Biochemist: A phenylalanine on one of the target's helices sits among several side chains of our nanobody. The target is a glycosyltransferase subfamily 4-like N-terminal domain-containing protein from Fructilactobacillus sanfranciscensis, and both chains are numbered sequentially.

Target: MDKKVLLITPFMTGFGGTETVISNLFKRYNEDSYQKVKLEYINIGGFTDEDWQENIKNNKVIKLSDNKYVRKLQYLAFLPFIMFFILKKYKPDLVISTNPIIWSIAYMLKPFF

Starting nanobody: QVQLVESGGGLVQAGGSLRLSCTASGRILSIFAMAWFRQAPGKEREFLATVDWDGGITYYMDSVKGRFTISRDKGKNTVYLQMDSLKPEDTAVYYCTALIYPEELEAYWGQGTQVTVSS

Structural biologist: That is target Phe78, on a largely hydrophobic face with Phe81, Ile82 and Phe85. All structures and outcomes here are predictions, with no measured affinities behind them.

Biochemist: Start with binder Asp52 to Asn, in CDR2. The aspartate lies against target Phe81.

Structural biologist: It outperforms the start in silico and becomes the running best. Asn52 keeps that contact, and binder Trp53 reaches target Phe84. A neutral amide probably suits an aromatic neighbor better than a charge does.

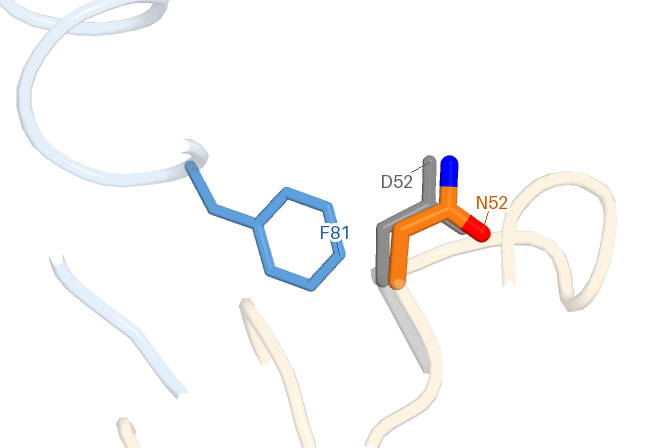
Asp52 to Asn beside target Phe81, with the old side chain gray, the new one orange and the target blue. Throughout, dashed lines are the polar contacts of just the one model drawn; some don't hold up in repeat predictions, and the text doesn't count them.

Biochemist: What about Phe32 to Leu in CDR1, with Pro102 to Asp in CDR3? Phe32 touches target Phe81, Ile82 and Phe85, while Pro102 has no steady partner.

Structural biologist: The pair is predicted to strengthen binding, and both carry forward. Leu32 touches only target Phe85, Asp102 stays free, and binder Trp53 and Ile57 lose contacts. The contacts don't explain the gain.

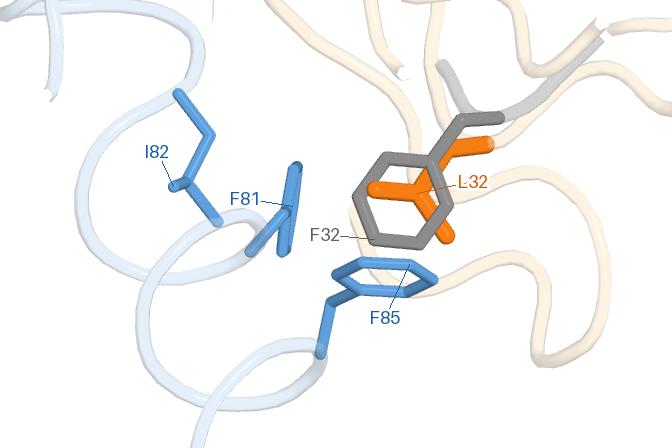
Phe32 to Leu, with target Phe81, Ile82 and Phe85.

Biochemist: In CDR2, take Ile57 to Leu and Tyr59 to Pro. Ile57 grazes target Phe81, and Tyr59 hydrogen-bonds to the backbone of target Leu76 and Ala77.

Structural biologist: This is a far poorer predicted binder. Neither new residue holds a contact, and binder Thr97 loses its hydrogen bond to target Gln74. The interface may shift, but neither mutation can be singled out.

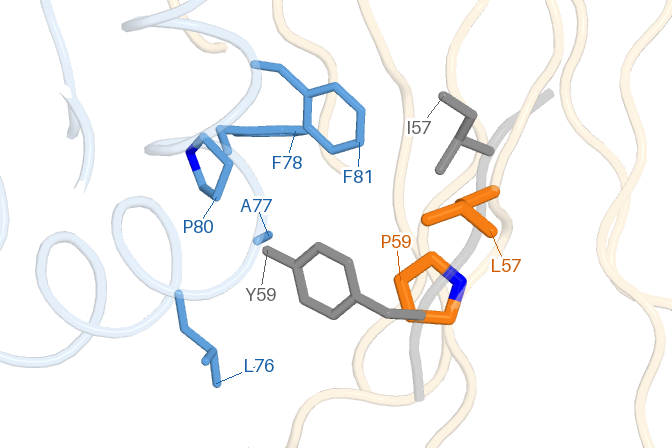
Tyr59 to Pro and Ile57 to Leu, near target Leu76, Ala77 and Phe81.

Biochemist: And Asn52 to Pro with Ala107 to Leu? Asn52 meets target Phe81. Ala107, in CDR3, touches target Leu64 and makes a backbone hydrogen bond with target Lys63.

Structural biologist: They are predicted to destabilize the complex greatly. Pro52 keeps its contact and Leu107 adds target Gln74 and Phe78, but the backbone bonds to Lys63 and the bond to Gln74 disappear. Leucine's bulk may lift CDR3 off the target strand, though proline could contribute.

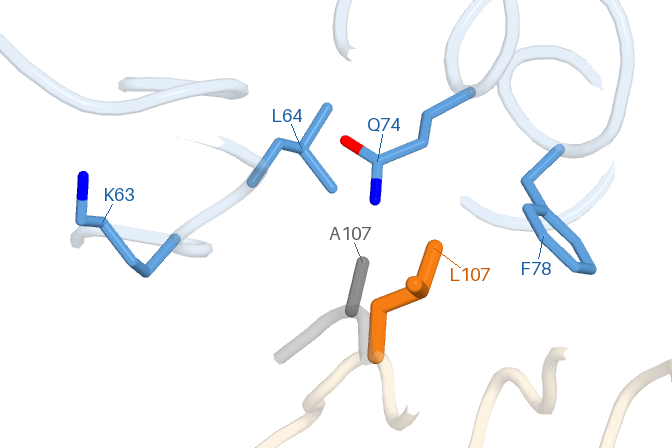
Ala107 to Leu, with target Lys63, Leu64, Gln74 and Phe78.

Biochemist: Consider Thr97 to Ile and Ala98 to Leu, in CDR3. Thr97 bonds to target Gln74 and rests on target Phe78, which Ala98 only brushes.

Structural biologist: That design underperforms badly in silico, with no reliable binding geometry. Isoleucine lacks the hydroxyl and leucine needs more room, so either could be responsible.

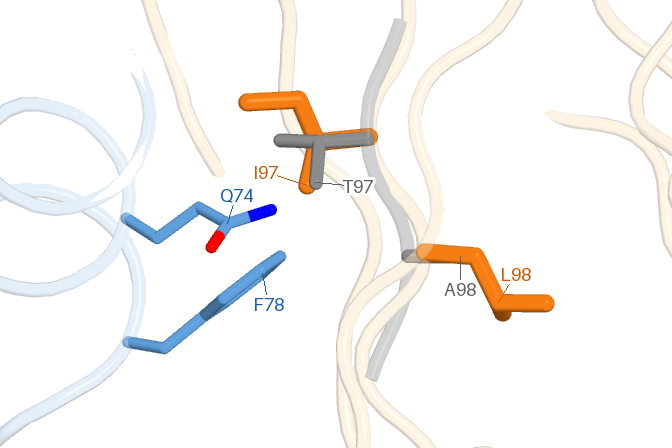
Thr97 to Ile and Ala98 to Leu, overlaid on the earlier pose near target Gln74 and Phe78.

Biochemist: How about Ala33 to Trp in CDR1, with Thr97 to Tyr? Ala33 touches target Phe78 and Phe81, and Thr97 touches target Gln74 and Phe78.

Structural biologist: Predicted binding weakens sharply, and the nanobody cannot be placed with confidence. The large rings probably claim space that Phe78 needs.

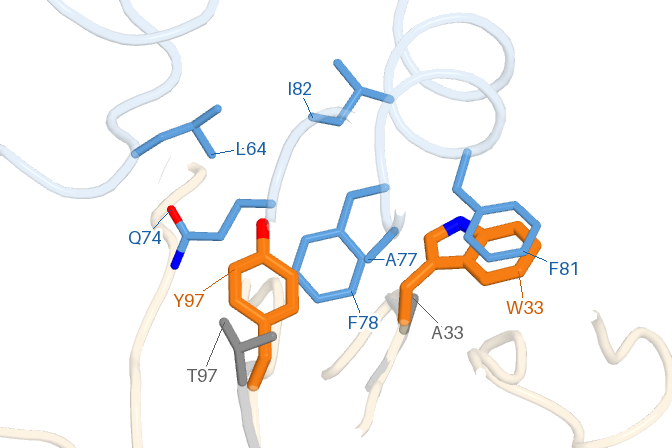
Ala33 to Trp and Thr97 to Tyr, overlaid on the earlier pose near target Gln74, Phe78 and Phe81.

Biochemist: Now Tyr59 to Leu and Tyr101 to Val. Tyr59 bonds to the target backbone, and Tyr101, in CDR3, leans on target Phe85.

Structural biologist: The design falls far below the running best in silico. Both replacements lose touch with the target, and binder Thr50 and Leu105 lose hydrogen bonds. Valine may be too short to reach Phe85, but its share is unclear.

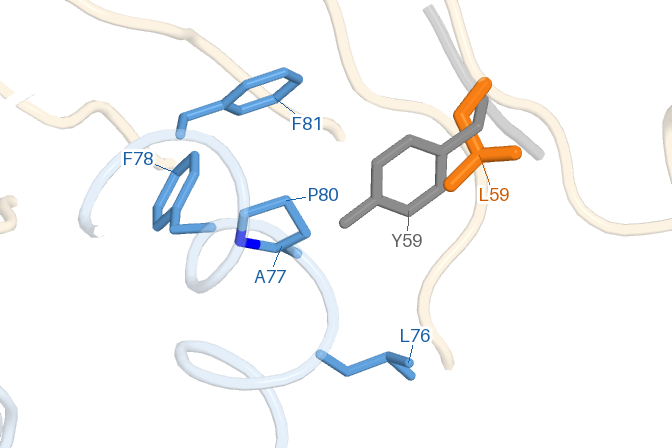
Tyr59 to Leu, near target Leu76, Ala77 and Phe81.

Biochemist: What does Ile57 to Leu do alone, given its faint contact with target Phe81?

Structural biologist: Predicted binding is essentially unchanged, so Ile57 stays. Leu57 has no steady partner, suggesting a peripheral position. The earlier loss then seems to involve Pro59, alone or in combination.

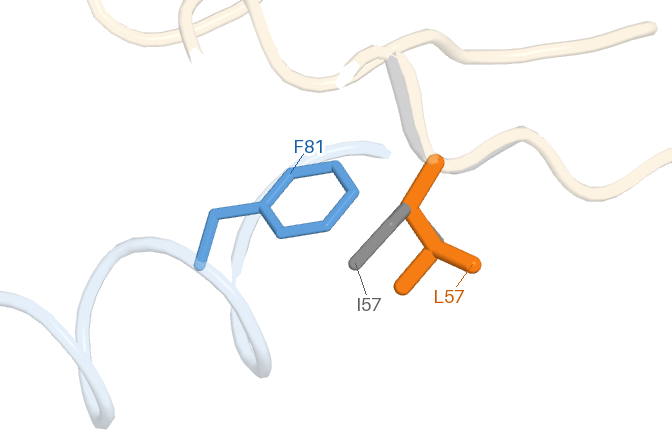
Ile57 to Leu, beside target Phe81.

Biochemist: Take Leu32 to Trp with Leu99 to Asn. Leu32 touches target Phe85, and Leu99, in CDR3, touches target Phe78 and Ile82.

Structural biologist: They make a much poorer predicted binder, without a trustworthy pose. Asparagine likely fits that greasy patch badly, and tryptophan may crowd it.

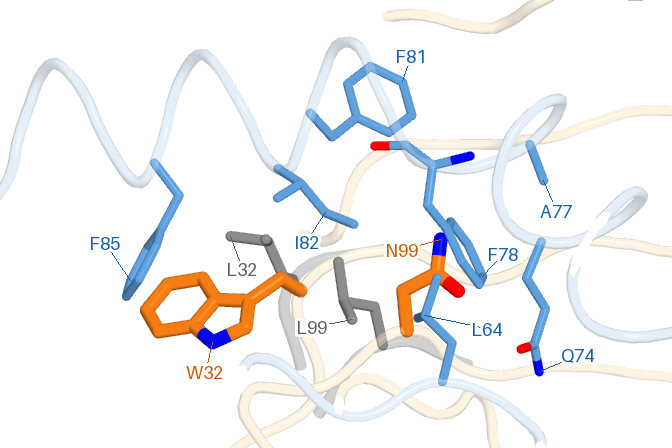
Leu99 to Asn and Leu32 to Trp, overlaid on the earlier pose near target Phe78, Ile82 and Phe85.

Biochemist: And Ala98 to Val by itself? The alanine just skims target Phe78.

Structural biologist: It is predicted to weaken binding greatly. Valine still only skims the ring, while binder Thr97 loses its bond to target Gln74, and binder Leu105 and Glu106 release target Lys63. The branched side chain may distort the base of CDR3.

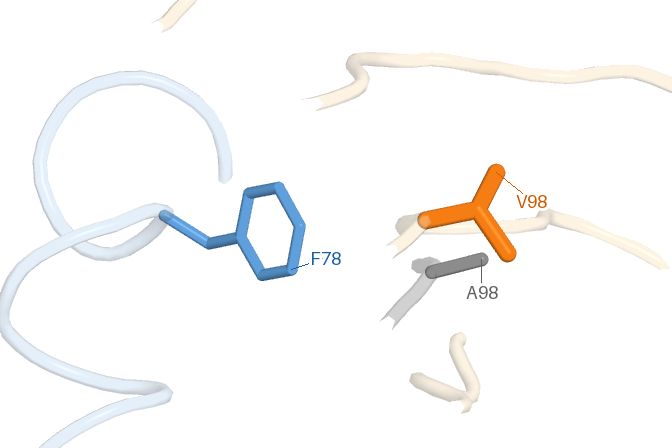
Ala98 to Val, beside target Phe78.

Biochemist: Suppose Gly55 to Ser accompanies Tyr59 to Pro, both in CDR2. Gly55 has no steady contact, and Tyr59 bonds to the backbone of target Leu76 and Ala77.

Structural biologist: Together they are predicted to stabilize the complex, giving a new running best. Ser55 stays free, but Pro59 and binder Leu99 now meet target Phe81, binder Phe37 reaches target Val70, and binder Ala107 reaches target Phe78. The tyrosine's bonds thus appear dispensable. Why proline fares differently here is unclear, though serine may reshape the loop.

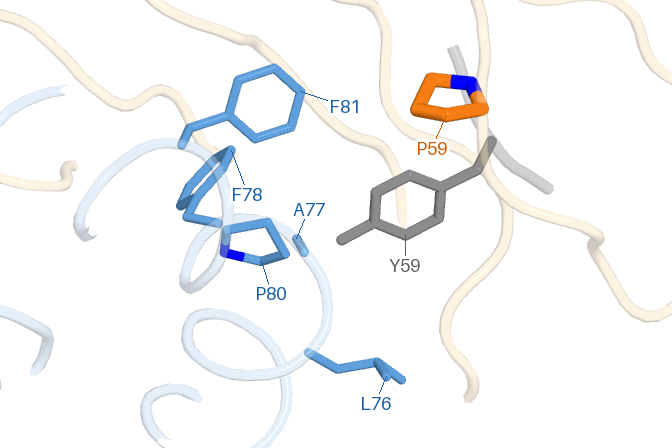
Tyr59 to Pro, with target Leu76, Ala77 and Phe81.

Biochemist: What of Tyr101 to Phe and Leu105 to Pro, in CDR3? Tyr101 now touches target Phe85 and hydrogen-bonds to target Lys89. Leu105 lies against target Ile62, Ile82 and Phe85.

Structural biologist: In silico they underperform by a wide margin, and no convincing arrangement emerges. Phenylalanine lacks the hydroxyl, while proline shortens a hydrophobic side chain and constrains the backbone. Either might matter.

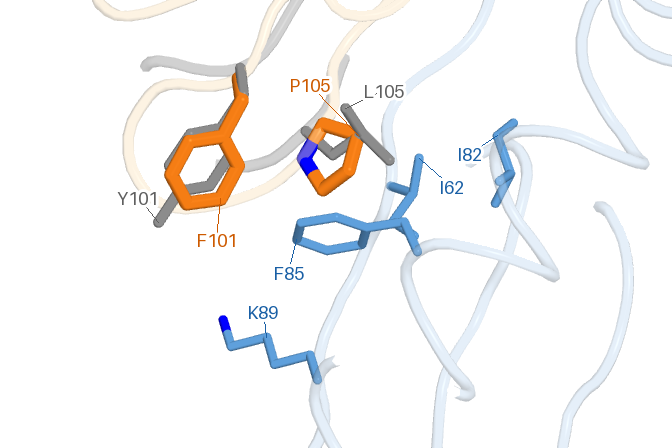
Leu105 to Pro and Tyr101 to Phe, with target Ile62, Ile82, Phe85 and Lys89.

Biochemist: Then Ala33 to Thr, where the methyl group meets target Phe78 and Phe81?

Structural biologist: That mutation is predicted to destabilize the complex severely. Thr33 touches both rings, but binder Thr50 loses target Phe81 and binder Phe37 loses target Val70. The space seems too tight for a larger, polar group.

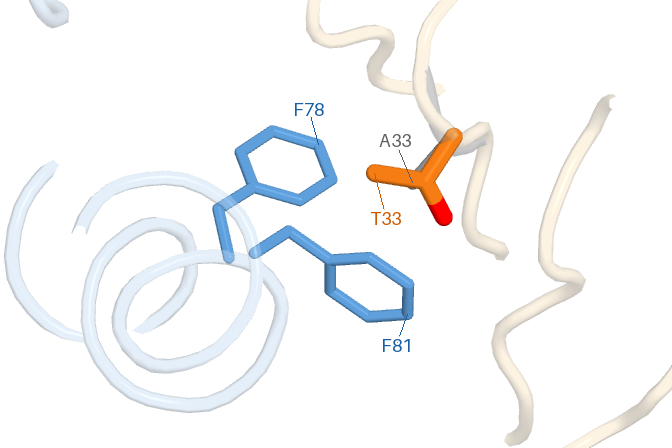
Ala33 to Thr, with target Phe78 and Phe81.

Biochemist: How do Tyr101 to Glu and Glu106 to Trp fare? Tyr101 engages target Phe85 and Lys89, and its CDR3 neighbor Glu106 rests on target Lys63.

Structural biologist: The result is a poorer predicted binder. Glu101 keeps Phe85 but makes no bond to Lys89, despite the opposite charge, and Trp106 stays on Lys63. Losing the ring at 101 or the charge at 106 could explain it.

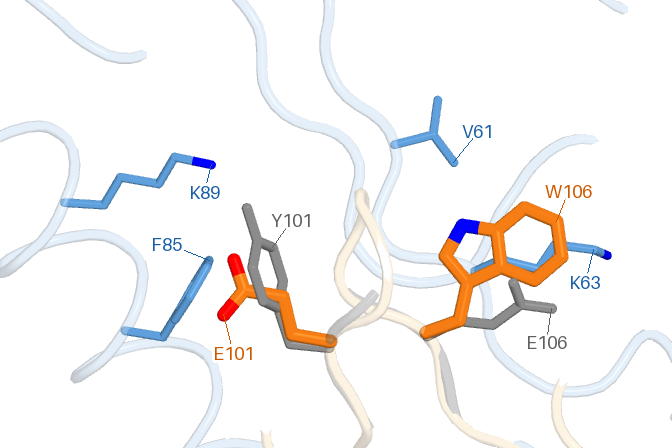
Tyr101 to Glu and Glu106 to Trp, with target Lys63, Phe85 and Lys89.

Biochemist: Take Leu32 to Phe with Ala98 to Val. Leu32 touches target Phe85, and Ala98 brushes target Phe78.

Structural biologist: This underperforms in silico. Phe32 adds target Phe81, but binder Leu99 loses it, and Val98 gains nothing. Valine is the likelier cause, given its showing alone.

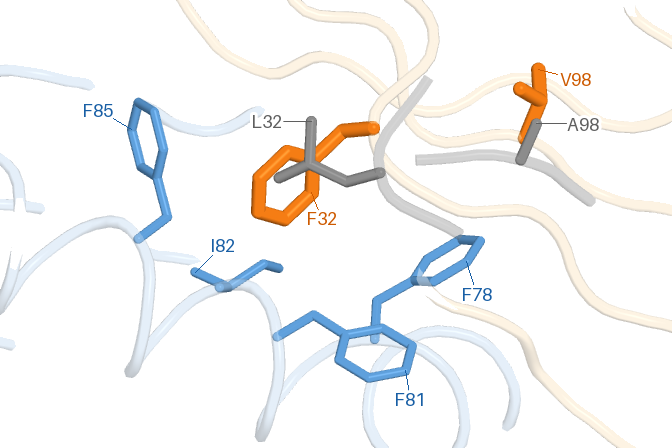
Leu32 to Phe and Ala98 to Val, with target Phe78, Phe81 and Phe85.

Biochemist: And Asn52 to Ser with Ala98 to Val? The old residues touch target Phe81 and, faintly, target Phe78.

Structural biologist: Predicted binding is far weaker. Both contacts persist, but binder Thr97 loses its bond to target Gln74 and binder Leu99 leaves Phe81. That resembles valine alone, so serine's effect remains unknown.

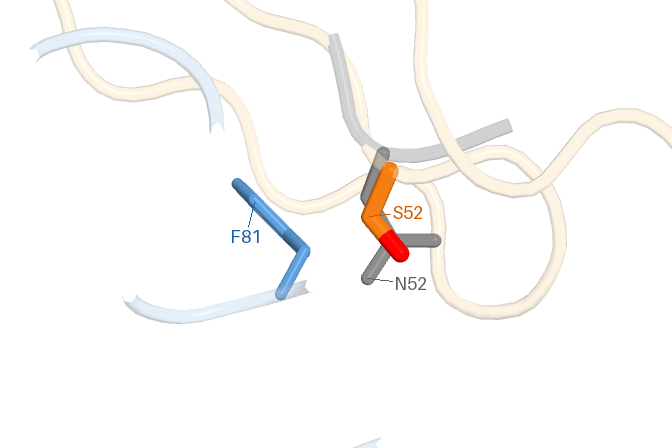
Asn52 to Ser, beside target Phe81.

Biochemist: What about Thr97 to Tyr with Leu105 to His? Thr97 meets target Gln74 and Phe78, and Leu105 meets target Ile62, Ile82 and Phe85.

Structural biologist: They are predicted to weaken binding drastically, leaving no dependable pose. Tyrosine may be too large, and histidine too polar for those hydrophobic neighbors.

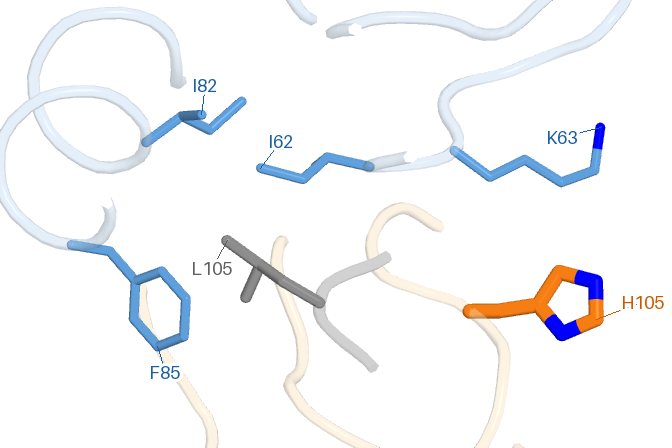
Leu105 to His, overlaid on the earlier pose near target Ile62, Ile82 and Phe85.

Biochemist: Which design comes out best overall?

Structural biologist: The one combining Phe32 to Leu, Asp52 to Asn, Gly55 to Ser, Tyr59 to Pro and Pro102 to Asp. It is a far better predicted binder than the start, with a moderately confident interface.

Its sequence: QVQLVESGGGLVQAGGSLRLSCTASGRILSILAMAWFRQAPGKEREFLATVNWDSGITPYMDSVKGRFTISRDKGKNTVYLQMDSLKPEDTAVYYCTALIYDEELEAYWGQGTQVTVSS

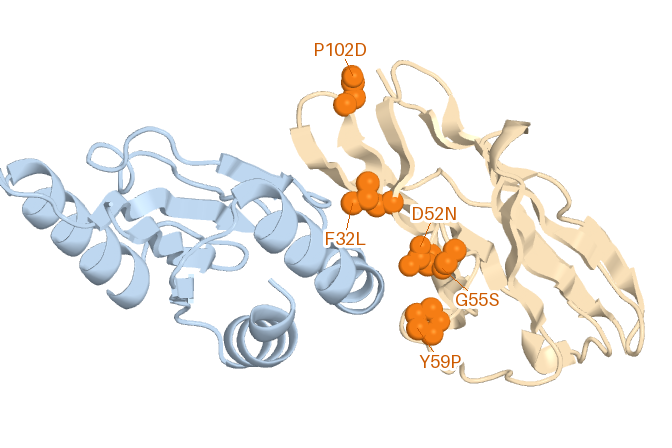
The final complex, with the target pale blue, the binder pale orange and the changed side chains as orange spheres.

Biochemist: So what does this target want?

Structural biologist: The predictions favor small binder residues around target Phe78: Ala33, Ala98, Ala107, and Thr97 with its bond to target Gln74. They favor hydrophobic Leu32, Leu99 and Leu105 over the target's Phe81, Ile82 and Phe85 patch, neutral Asn52 beside Phe81, and Tyr101 reaching target Lys89. The backbone of binder Ala107 pairs with target Lys63, while framework Phe37, Arg45, Phe47 and Trp109 cover the target helix from Tyr69 to Ala77. Binder Pro59 is favored only in the design that also has Ser55.

The clearest thing to avoid is extra bulk at binder positions 33 and 98. Larger residues at 97 and 107, polar ones at 99 and 105, and replacing Tyr101 also look unfavorable, though that evidence comes only from paired mutations.